Researcher: How can a small helical protein grip a surface where greasy side chains lie among charged and polar ones? The target is a Xenorhabdus enzyme resembling the ribosomal protein S18 acetylase RimI.

Target: MGFSPLIRVLSANDVAEYQQLRFEALRSDPDAFGLTYEEEHTKSEQEFITILTDSLVLGAYLNNELVGMIRFQRGTEYKNLHKGTIWGFYVKPDCRGLKIGEKLIEKLVVLLEGNVKQVSLAVIEENVSAINLYKKFGFEIYGTEPMPLKNDSTYVNMVLMYLIM

Starting binder, 67 residues: SQEIFTLNILLENVRRELSEEALKILEDQLEEMAKRLKESDVSKEEFRIYQEIKRERRRLKEIIRRQ

Here is the predicted structure of the unmutated complex.
């Protein structure tokens, strides 16, 4: 049984599946995201449609099921329109090891080439596999943000990375 | 605007792939922009660029149909 993932941009018509995958990601990897499931699930469908229309969101599909996602949001001010930030990189645990994350990043880089100059991101320090995957595409570490997030009584650090295109 | 930035990327993707899938995603995004135009003001420049993207989309759709 061989499965080839489809990588494509998500539109407003994908909002229901996008919401469900967002909710799963927040429950599965709560330390990796700045919002909790409790905060996110109260948002309206229109708020998620706005995310899909005002940023670039890619999805990965296996057998017509959305199993991975990555989001790019461009800078909103005159002096930073040349750059943007990756948010919300997630692949379902049972689909890891199939290079879905790699294919999501690859497609995103192809789409951004010629359209932005700098891409940045933050990833939790312990996520060595994601850090190494980003390095494979030329991302470099430029720092660590200490304690950007608090999870109950603990703090997590984030590694800061960038790509010049 | 962020919507125009996204539309331009999607248009470039249609040019690169020349596929029905890429075209469908661009059309979905154009539909959402059309709803926004009915509900709020946009600049003359944004409206002009939107119209240019719609025109180019029509041209690319014909090219894709001939494949």
């Amino acid at each position: 049984m061989g499965f080839s993932p489809l990588i494509r941009v998500l539109s407003a018509n994908d909002v229901a599946e996008y919401q469900q995958l967002r909710f799963e990601a927040l429950r599965s990897d709560p330390d990796a995201f700045g919002l909790t499931y409790e905060e996110e699930h109260t948002k309206s469908e229109q708020e998620f449609i706005t995310i899909l229309t005002d940023s670039l969101v890619l999805g990965a599909y296996l057998n017509n099921e959305l199993v991975g996602m990555i989001r790019f949001q461009r800078g909103t001010e005159y002096k930073n329109l040349h750059k943007g930030t990756i948010w919300g990189f997630y692949v379902k645990p049972d689909c890891r090891g199939l290079k879905i994350g790699e294919k999501l990043i690859e497609k995103l880089v192809v789409l951004l080439e010629g359209n932005v100059k700098q891409v940045s991101l933050a990833v939790i320090e312990e996520n060595v596999s994601a850090i190494n995957l980003y390095k494979k595409f030329g991302f470099e570490i430029y720092g660590t943000e200490p304690m950007p997030l608090k999870n109950d009584s603990t703090y997590v650090n984030m590694v800061l990375m960038y790509l010049i295109m | 605007s962020q919507e125009i930035f996204t539309l331009n990327i999607l248009l470039e993707n249609v040019r690169r792939e020349l596929s029905e899938e890429a075209l469908k995603i661009l059309e979905d995004q154009l539909e959402e922009m059309a709803k926004r135009l009915k509900e709020s003001d946009v600049s003359k420049e944004e409206f002009r660029i939107y119209q240019e993207i719609k025109r180019e989309r029509r041209r690319l759709k014909e090219i894709i149909r001939r494949q």

Modeller: It must cover the greasy patches without stranding polar groups away from water. All structures and outcomes here are model predictions, so experiments could disagree.

Researcher: The first round swaps three binder residues. F5Q+T6N+E32Y: keep or toss?

Modeller: Toss; predicted binding is far worse. In the binder's first helix, Phe5 originally rests against target Phe72, Arg74, Asn115 and Val116, while Thr6 only grazes the surface. In its second helix, Glu32 meets target Ala12 and Thr53. The variant finds no reliable placement, and no single swap can be blamed.

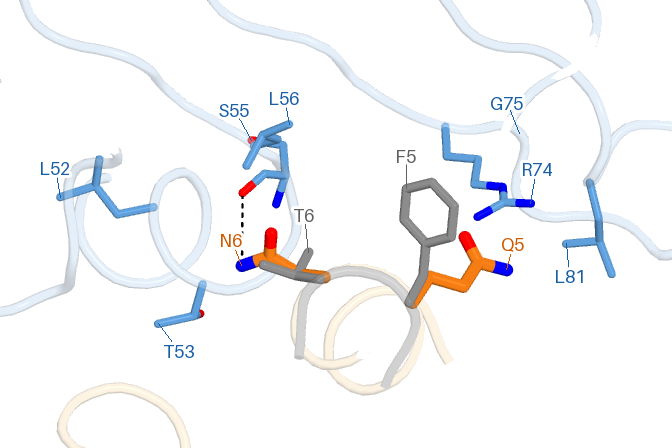
F5Q and T6N near target Leu56 and Arg74, with old side chains gray, new ones orange and target residues blue. The close-ups each come from a single predicted structure, whose polar contacts are dashed; the discussion ignores those that don't recur across predictions.

Researcher: Tell me whether F5D alone leaves binding better or worse than the running best.

Modeller: Far worse, by prediction. Again no dependable complex emerges. Aspartate replaces a broad ring with a short, charged group, probably costly to bury beside target Phe72 and Val116.

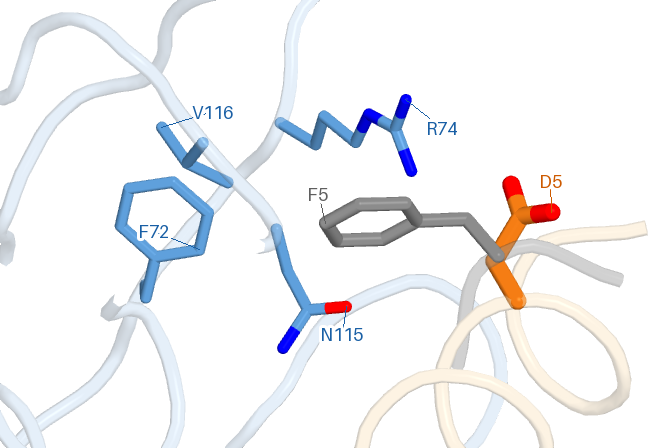
F5D with target Phe72, Arg74, Asn115 and Val116.

Researcher: Would N13M be expected to raise or lower binding?

Modeller: Raise it greatly, so it becomes the running best. Binder Asn13, in the first helix, hydrogen-bonds to target Lys107 and touches Leu111. Methionine gives up that bond but spans target Val9 and Leu111, suggesting this spot favors a flexible hydrocarbon-like chain. Binder Arg36 also gains a salt bridge to target Asp54.

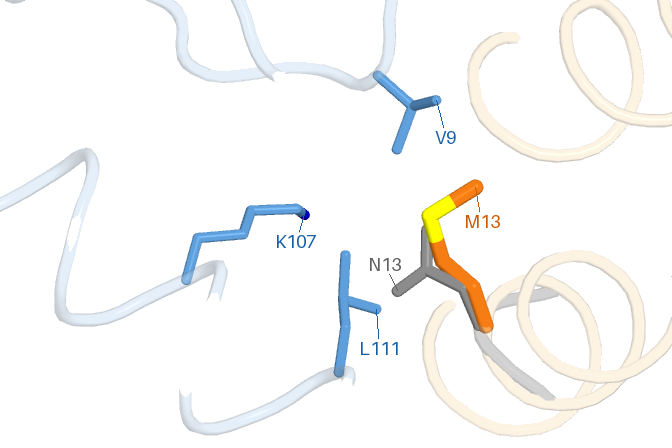
N13M with target Val9, Lys107 and Leu111.

Researcher: Is E12K an upgrade?

Modeller: No, it's a predicted downgrade. Binder Glu12 hydrogen-bonds to Asn115 in a target loop, whereas lysine only skims Gly114 and Asn115. Lysine cannot accept a hydrogen bond as a carboxylate does, which may explain the loss.

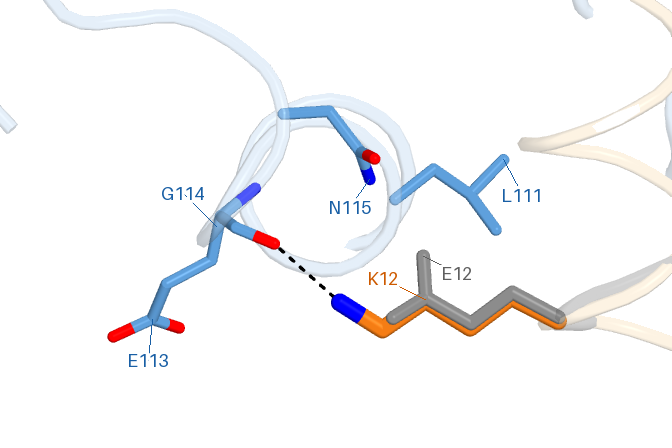
E12K with target Gly114 and Asn115.

Researcher: Should E32R be considered a gain-of-binding variant?

Modeller: No, it loses heavily in the model. Binder Glu32 lies against target Ala12 and Thr53, and arginine retains only Ala12. Since glutamate has no salt bridge here to lose, the longer side chain may simply fit poorly, though the contacts hardly explain so large a drop.

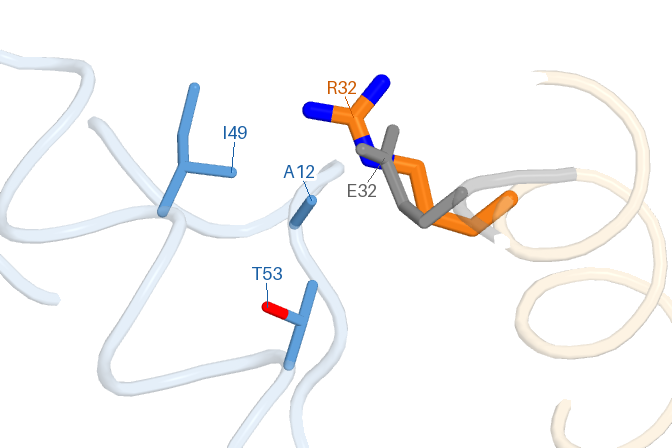
E32R with target Ala12, Ile49 and Thr53.

Researcher: Real talk, is Q29H bad news for binding?

Modeller: No, good news: predicted binding rises, and the swap joins the running best. Gln29, in the binder's second helix, touches target Thr53 and hydrogen-bonds to its backbone. Histidine still touches Thr53, adds Ser11 and bonds to the Leu52 backbone instead. Its polar ring seems to combine packing with hydrogen bonding, outweighing the loss of binder Arg36's salt bridge.

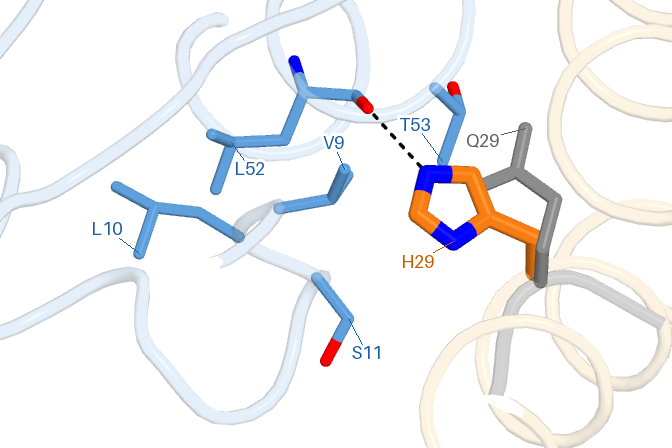
Q29H with target Ser11, Leu52 and Thr53.

Researcher: F5N: keep or toss?

Modeller: Toss; computed binding worsens. Of the phenylalanine's target partners, asparagine holds only Arg74, and binder Glu12 loses its bond to target Asn115. New backbone hydrogen bonds elsewhere apparently cannot make up for leaving the greasy patch uncovered.

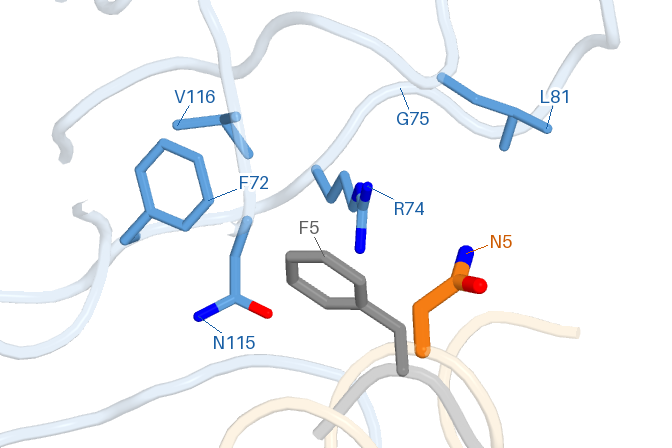
F5N with target Phe72, Arg74, Asn115 and Val116.

Researcher: And F5W, better or worse?

Modeller: Neither; predicted binding looks about equal. Tryptophan keeps target Phe72, Arg74 and Val116, though it loses Asn115. A larger aromatic ring seems to do the same job without benefit, so Phe5 stays.

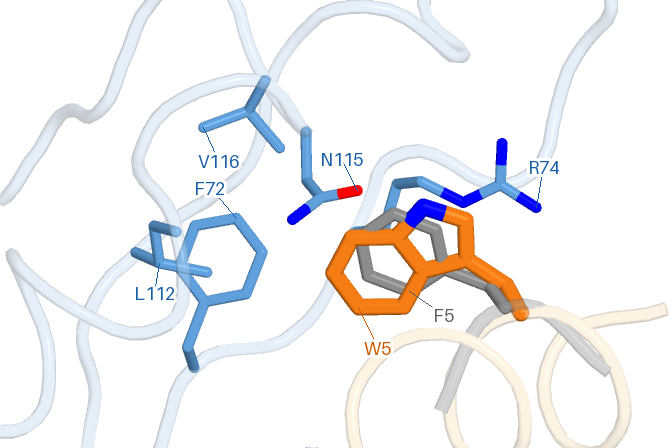
F5W with target Phe72, Arg74, Asn115 and Val116.

Researcher: Would Q2N+T6V+E46D raise or lower binding?

Modeller: Raise it, most likely, and all three enter the running best. Binder Asn2 keeps glutamine's contacts with target Asp54 and Arg74, trading a bond to the Gly75 backbone for another to Arg74. Val6 settles against target Asp54 and Ser55, which threonine only brushed. Position 46, in the binder's third helix, has no lasting target contact either way. The first two swaps look more relevant, but none is tested alone.

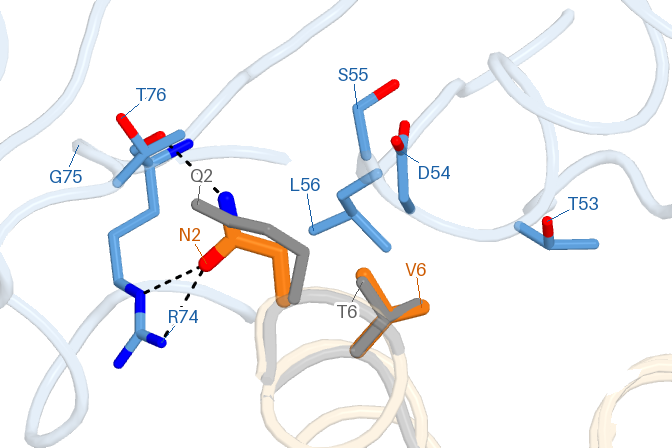
Q2N and T6V with target Asp54, Ser55, Arg74 and Gly75.

Researcher: Is L10R an upgrade?

Modeller: No, it's a large downgrade in the model. Binder Leu10 sits against target Val9. Arginine instead hydrogen-bonds to the backbone of target Leu10 and Leu52, while binder His29 loses target Ser11. Those new bonds probably cannot repay the cost of burying a charge and losing hydrophobic packing.

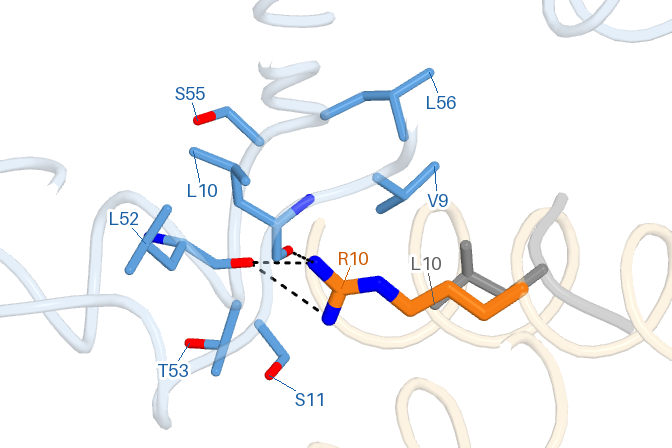
L10R with target Val9, Leu10 and Leu52.

Researcher: Does V6P count as a gain-of-binding variant?

Modeller: No, predicted binding falls sharply. Binder Val6 rests on target Asp54 and Ser55, but with proline the model cannot settle on a complex. Proline lacks the backbone hydrogen a helix uses for bonding, so it may distort the stretch carrying binder Phe5.

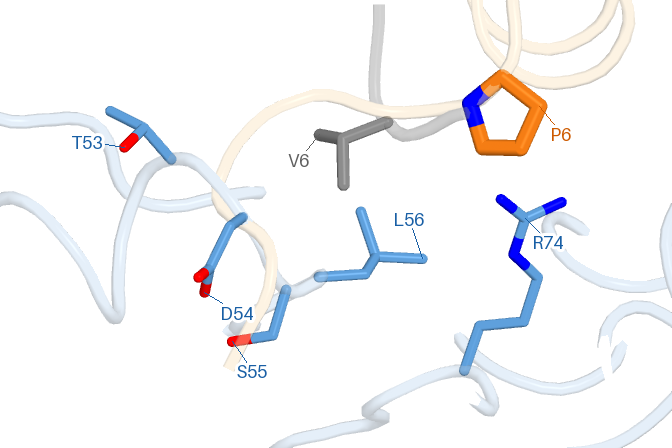
V6P laid onto the earlier design's pose, with target Asp54 and Ser55.

Researcher: Is I9V bad news for binding?

Modeller: No, the prediction is neutral. At binder position 9, valine reaches the same target residues as isoleucine: Leu56, Leu111 and Asn115. A slightly smaller branched side chain evidently suffices, but with no gain, Ile9 remains.

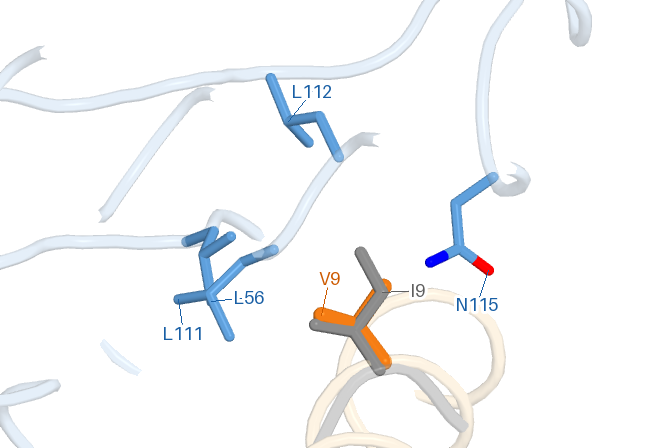
I9V with target Leu56, Leu111 and Asn115.

Researcher: F5E+E12M+E32D: keep or toss?

Modeller: Toss; modelled binding is much worse. Binder Glu5 forms a salt bridge with target Arg74 but abandons the ring's other partners. Met12 cannot preserve the hydrogen bond to target Asn115, and the shorter Asp32 keeps target Thr53 while losing Ala12 and Ile49. Any of these could contribute, and the salt bridge does not rescue the combination.

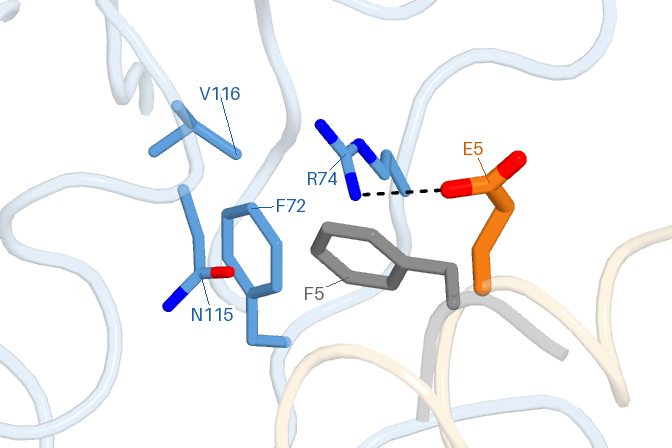
F5E with target Phe72, Arg74, Asn115 and Val116.

Researcher: Tell me whether R16A does better or worse than the running best.

Modeller: Neither; it is predicted to bind about equally. Binder Arg16 by now only brushes target Val110, and alanine has no consistent partner. There seems little to lose at this edge, and the swap is not carried forward.

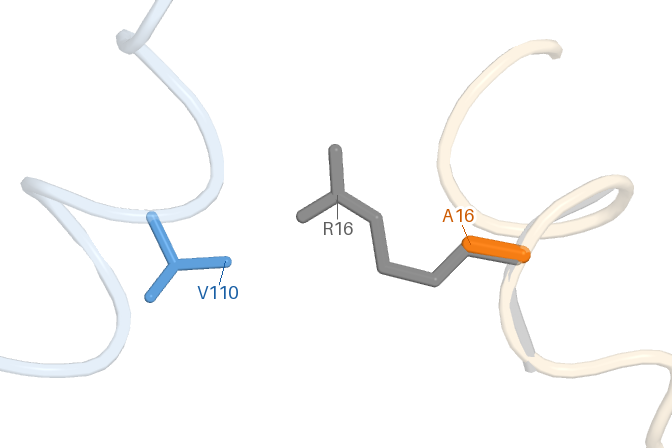
R16A with target Val110.

Researcher: Would S1Q+N2D+F5S be expected to raise or lower binding?

Modeller: Lower it, by a lot. The binder's first residue stays peripheral. Asp2 loses asparagine's bonds to target Arg74 and puts a negative charge beside target Asp54. Ser5 hydrogen-bonds to Arg74 but gives up the ring's packing. Repulsion and lost coverage are both plausible causes, and this round cannot separate them.

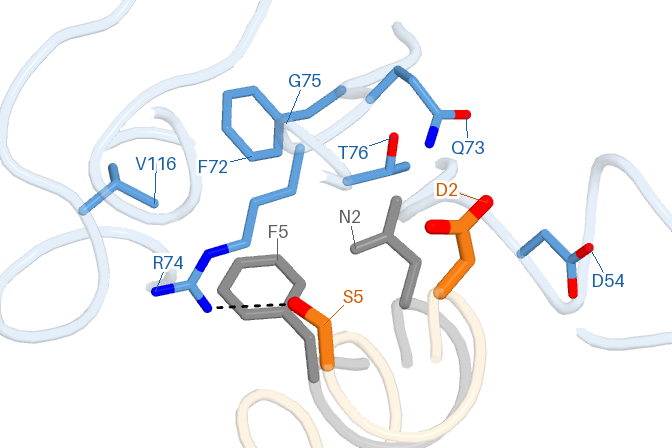
N2D and F5S with target Asp54, Phe72, Arg74 and Val116.

Researcher: Is F5A an upgrade?

Modeller: No, it's a computed downgrade. Alanine touches only target Arg74. Binder Asn2 also loses its bonds to that arginine, and binder Ile9 loses target Leu111. Being nonpolar is apparently not enough here; the ring's bulk may also hold its neighbors in place.

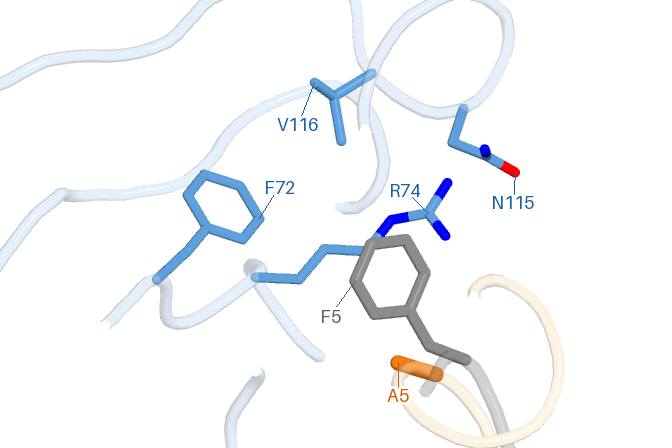
F5A with target Phe72, Arg74, Asn115 and Val116.

Researcher: Should K24R be considered a gain?

Modeller: No, predicted binding is neutral, so Lys24 stays. This residue of the binder's second helix grazes target Asn13, while arginine comes near the like charge of target Arg8. Any repulsion seems mild, perhaps because water screens it.

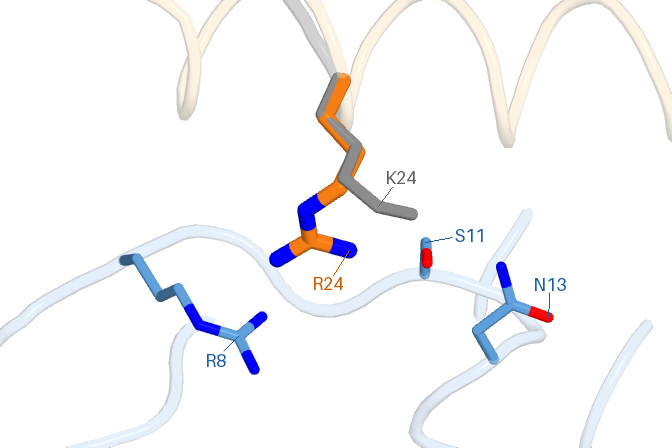
K24R with target Arg8, Ser11 and Asn13.

Researcher: Real talk, is F5Y+R16I+K24R bad news?

Modeller: Yes, predicted binding suffers badly. No trustworthy placement appears, so there are no new contacts to compare with binder Phe5's packing or the glancing touches of Arg16 and Lys24. K24R is neutral alone, which leaves the tyrosine, the isoleucine or the combination under suspicion.

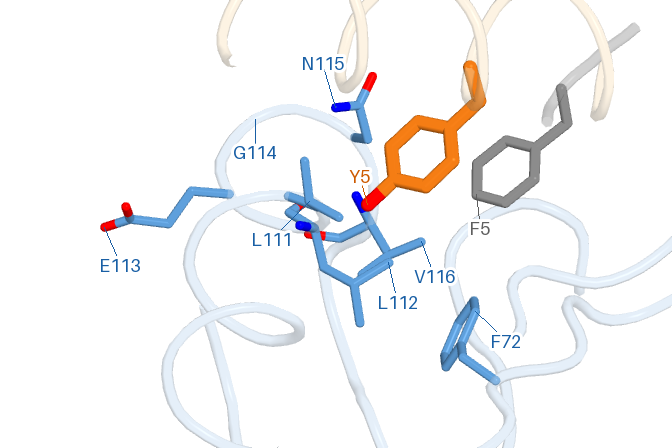
F5Y laid onto the earlier design's pose, with target Phe72, Asn115 and Val116.

Researcher: F5Y+R16K+E21S: keep or toss?

Modeller: Either; predicted binding is about unchanged, so the running best stands. Binder Tyr5 lies against target Phe72, Arg74 and Asn115, losing Val116 but bonding to the Asn115 backbone. Lys16 makes no lasting contact, and Ser21 drops glutamate's packing on target Leu6 and Arg8. Tyrosine can therefore be accommodated, and is unlikely to explain the previous round by itself.

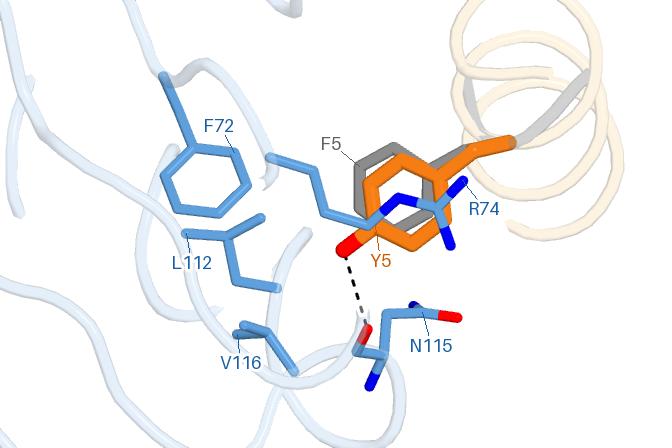
F5Y with target Phe72, Arg74, Asn115 and Val116.

Researcher: Which design comes out best overall?

Modeller: The one carrying Q2N+T6V+N13M+Q29H+E46D. It is predicted to bind far better than the start, with a confidently modelled interface.

Final binder: SNEIFVLNILLEMVRRELSEEALKILEDHLEEMAKRLKESDVSKEDFRIYQEIKRERRRLKEIIRRQ

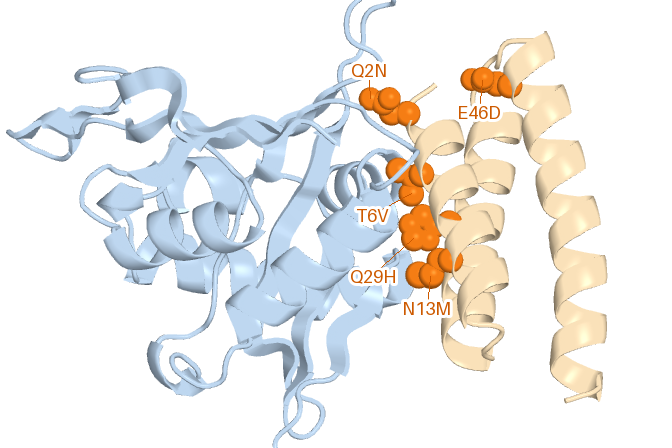
The whole final complex, with the target pale blue, the binder pale orange and side chains that differ from the start as orange spheres.

Researcher: So what does this target want from a binder?

Modeller: The predictions favor a hydrophobic face on the first helix. Binder position 5 wants an aromatic ring against target Phe72, Arg74 and Val116. Isoleucine or valine at binder position 9 covers target Leu56 and Leu111, while leucine at 10 and methionine at 13 cover target Val9, the methionine also reaching Leu111.

Around that face, they favor well-fitted polar groups on the binder: Glu12 bonding to target Asn115, His29 to the target Leu52 backbone, and Glu32 lying against target Ala12, Ile49 and Thr53. Binder Asn2 and Val6, near target Asp54, have support only as part of a group. Binder positions 16 and 24 tolerate some change.

The predictions disfavor small or charged residues at binder position 5, proline at 6, arginine at 10 or 32, and lysine at 12. Above all, they argue against giving up hydrophobic packing just to gain a hydrogen bond or salt bridge.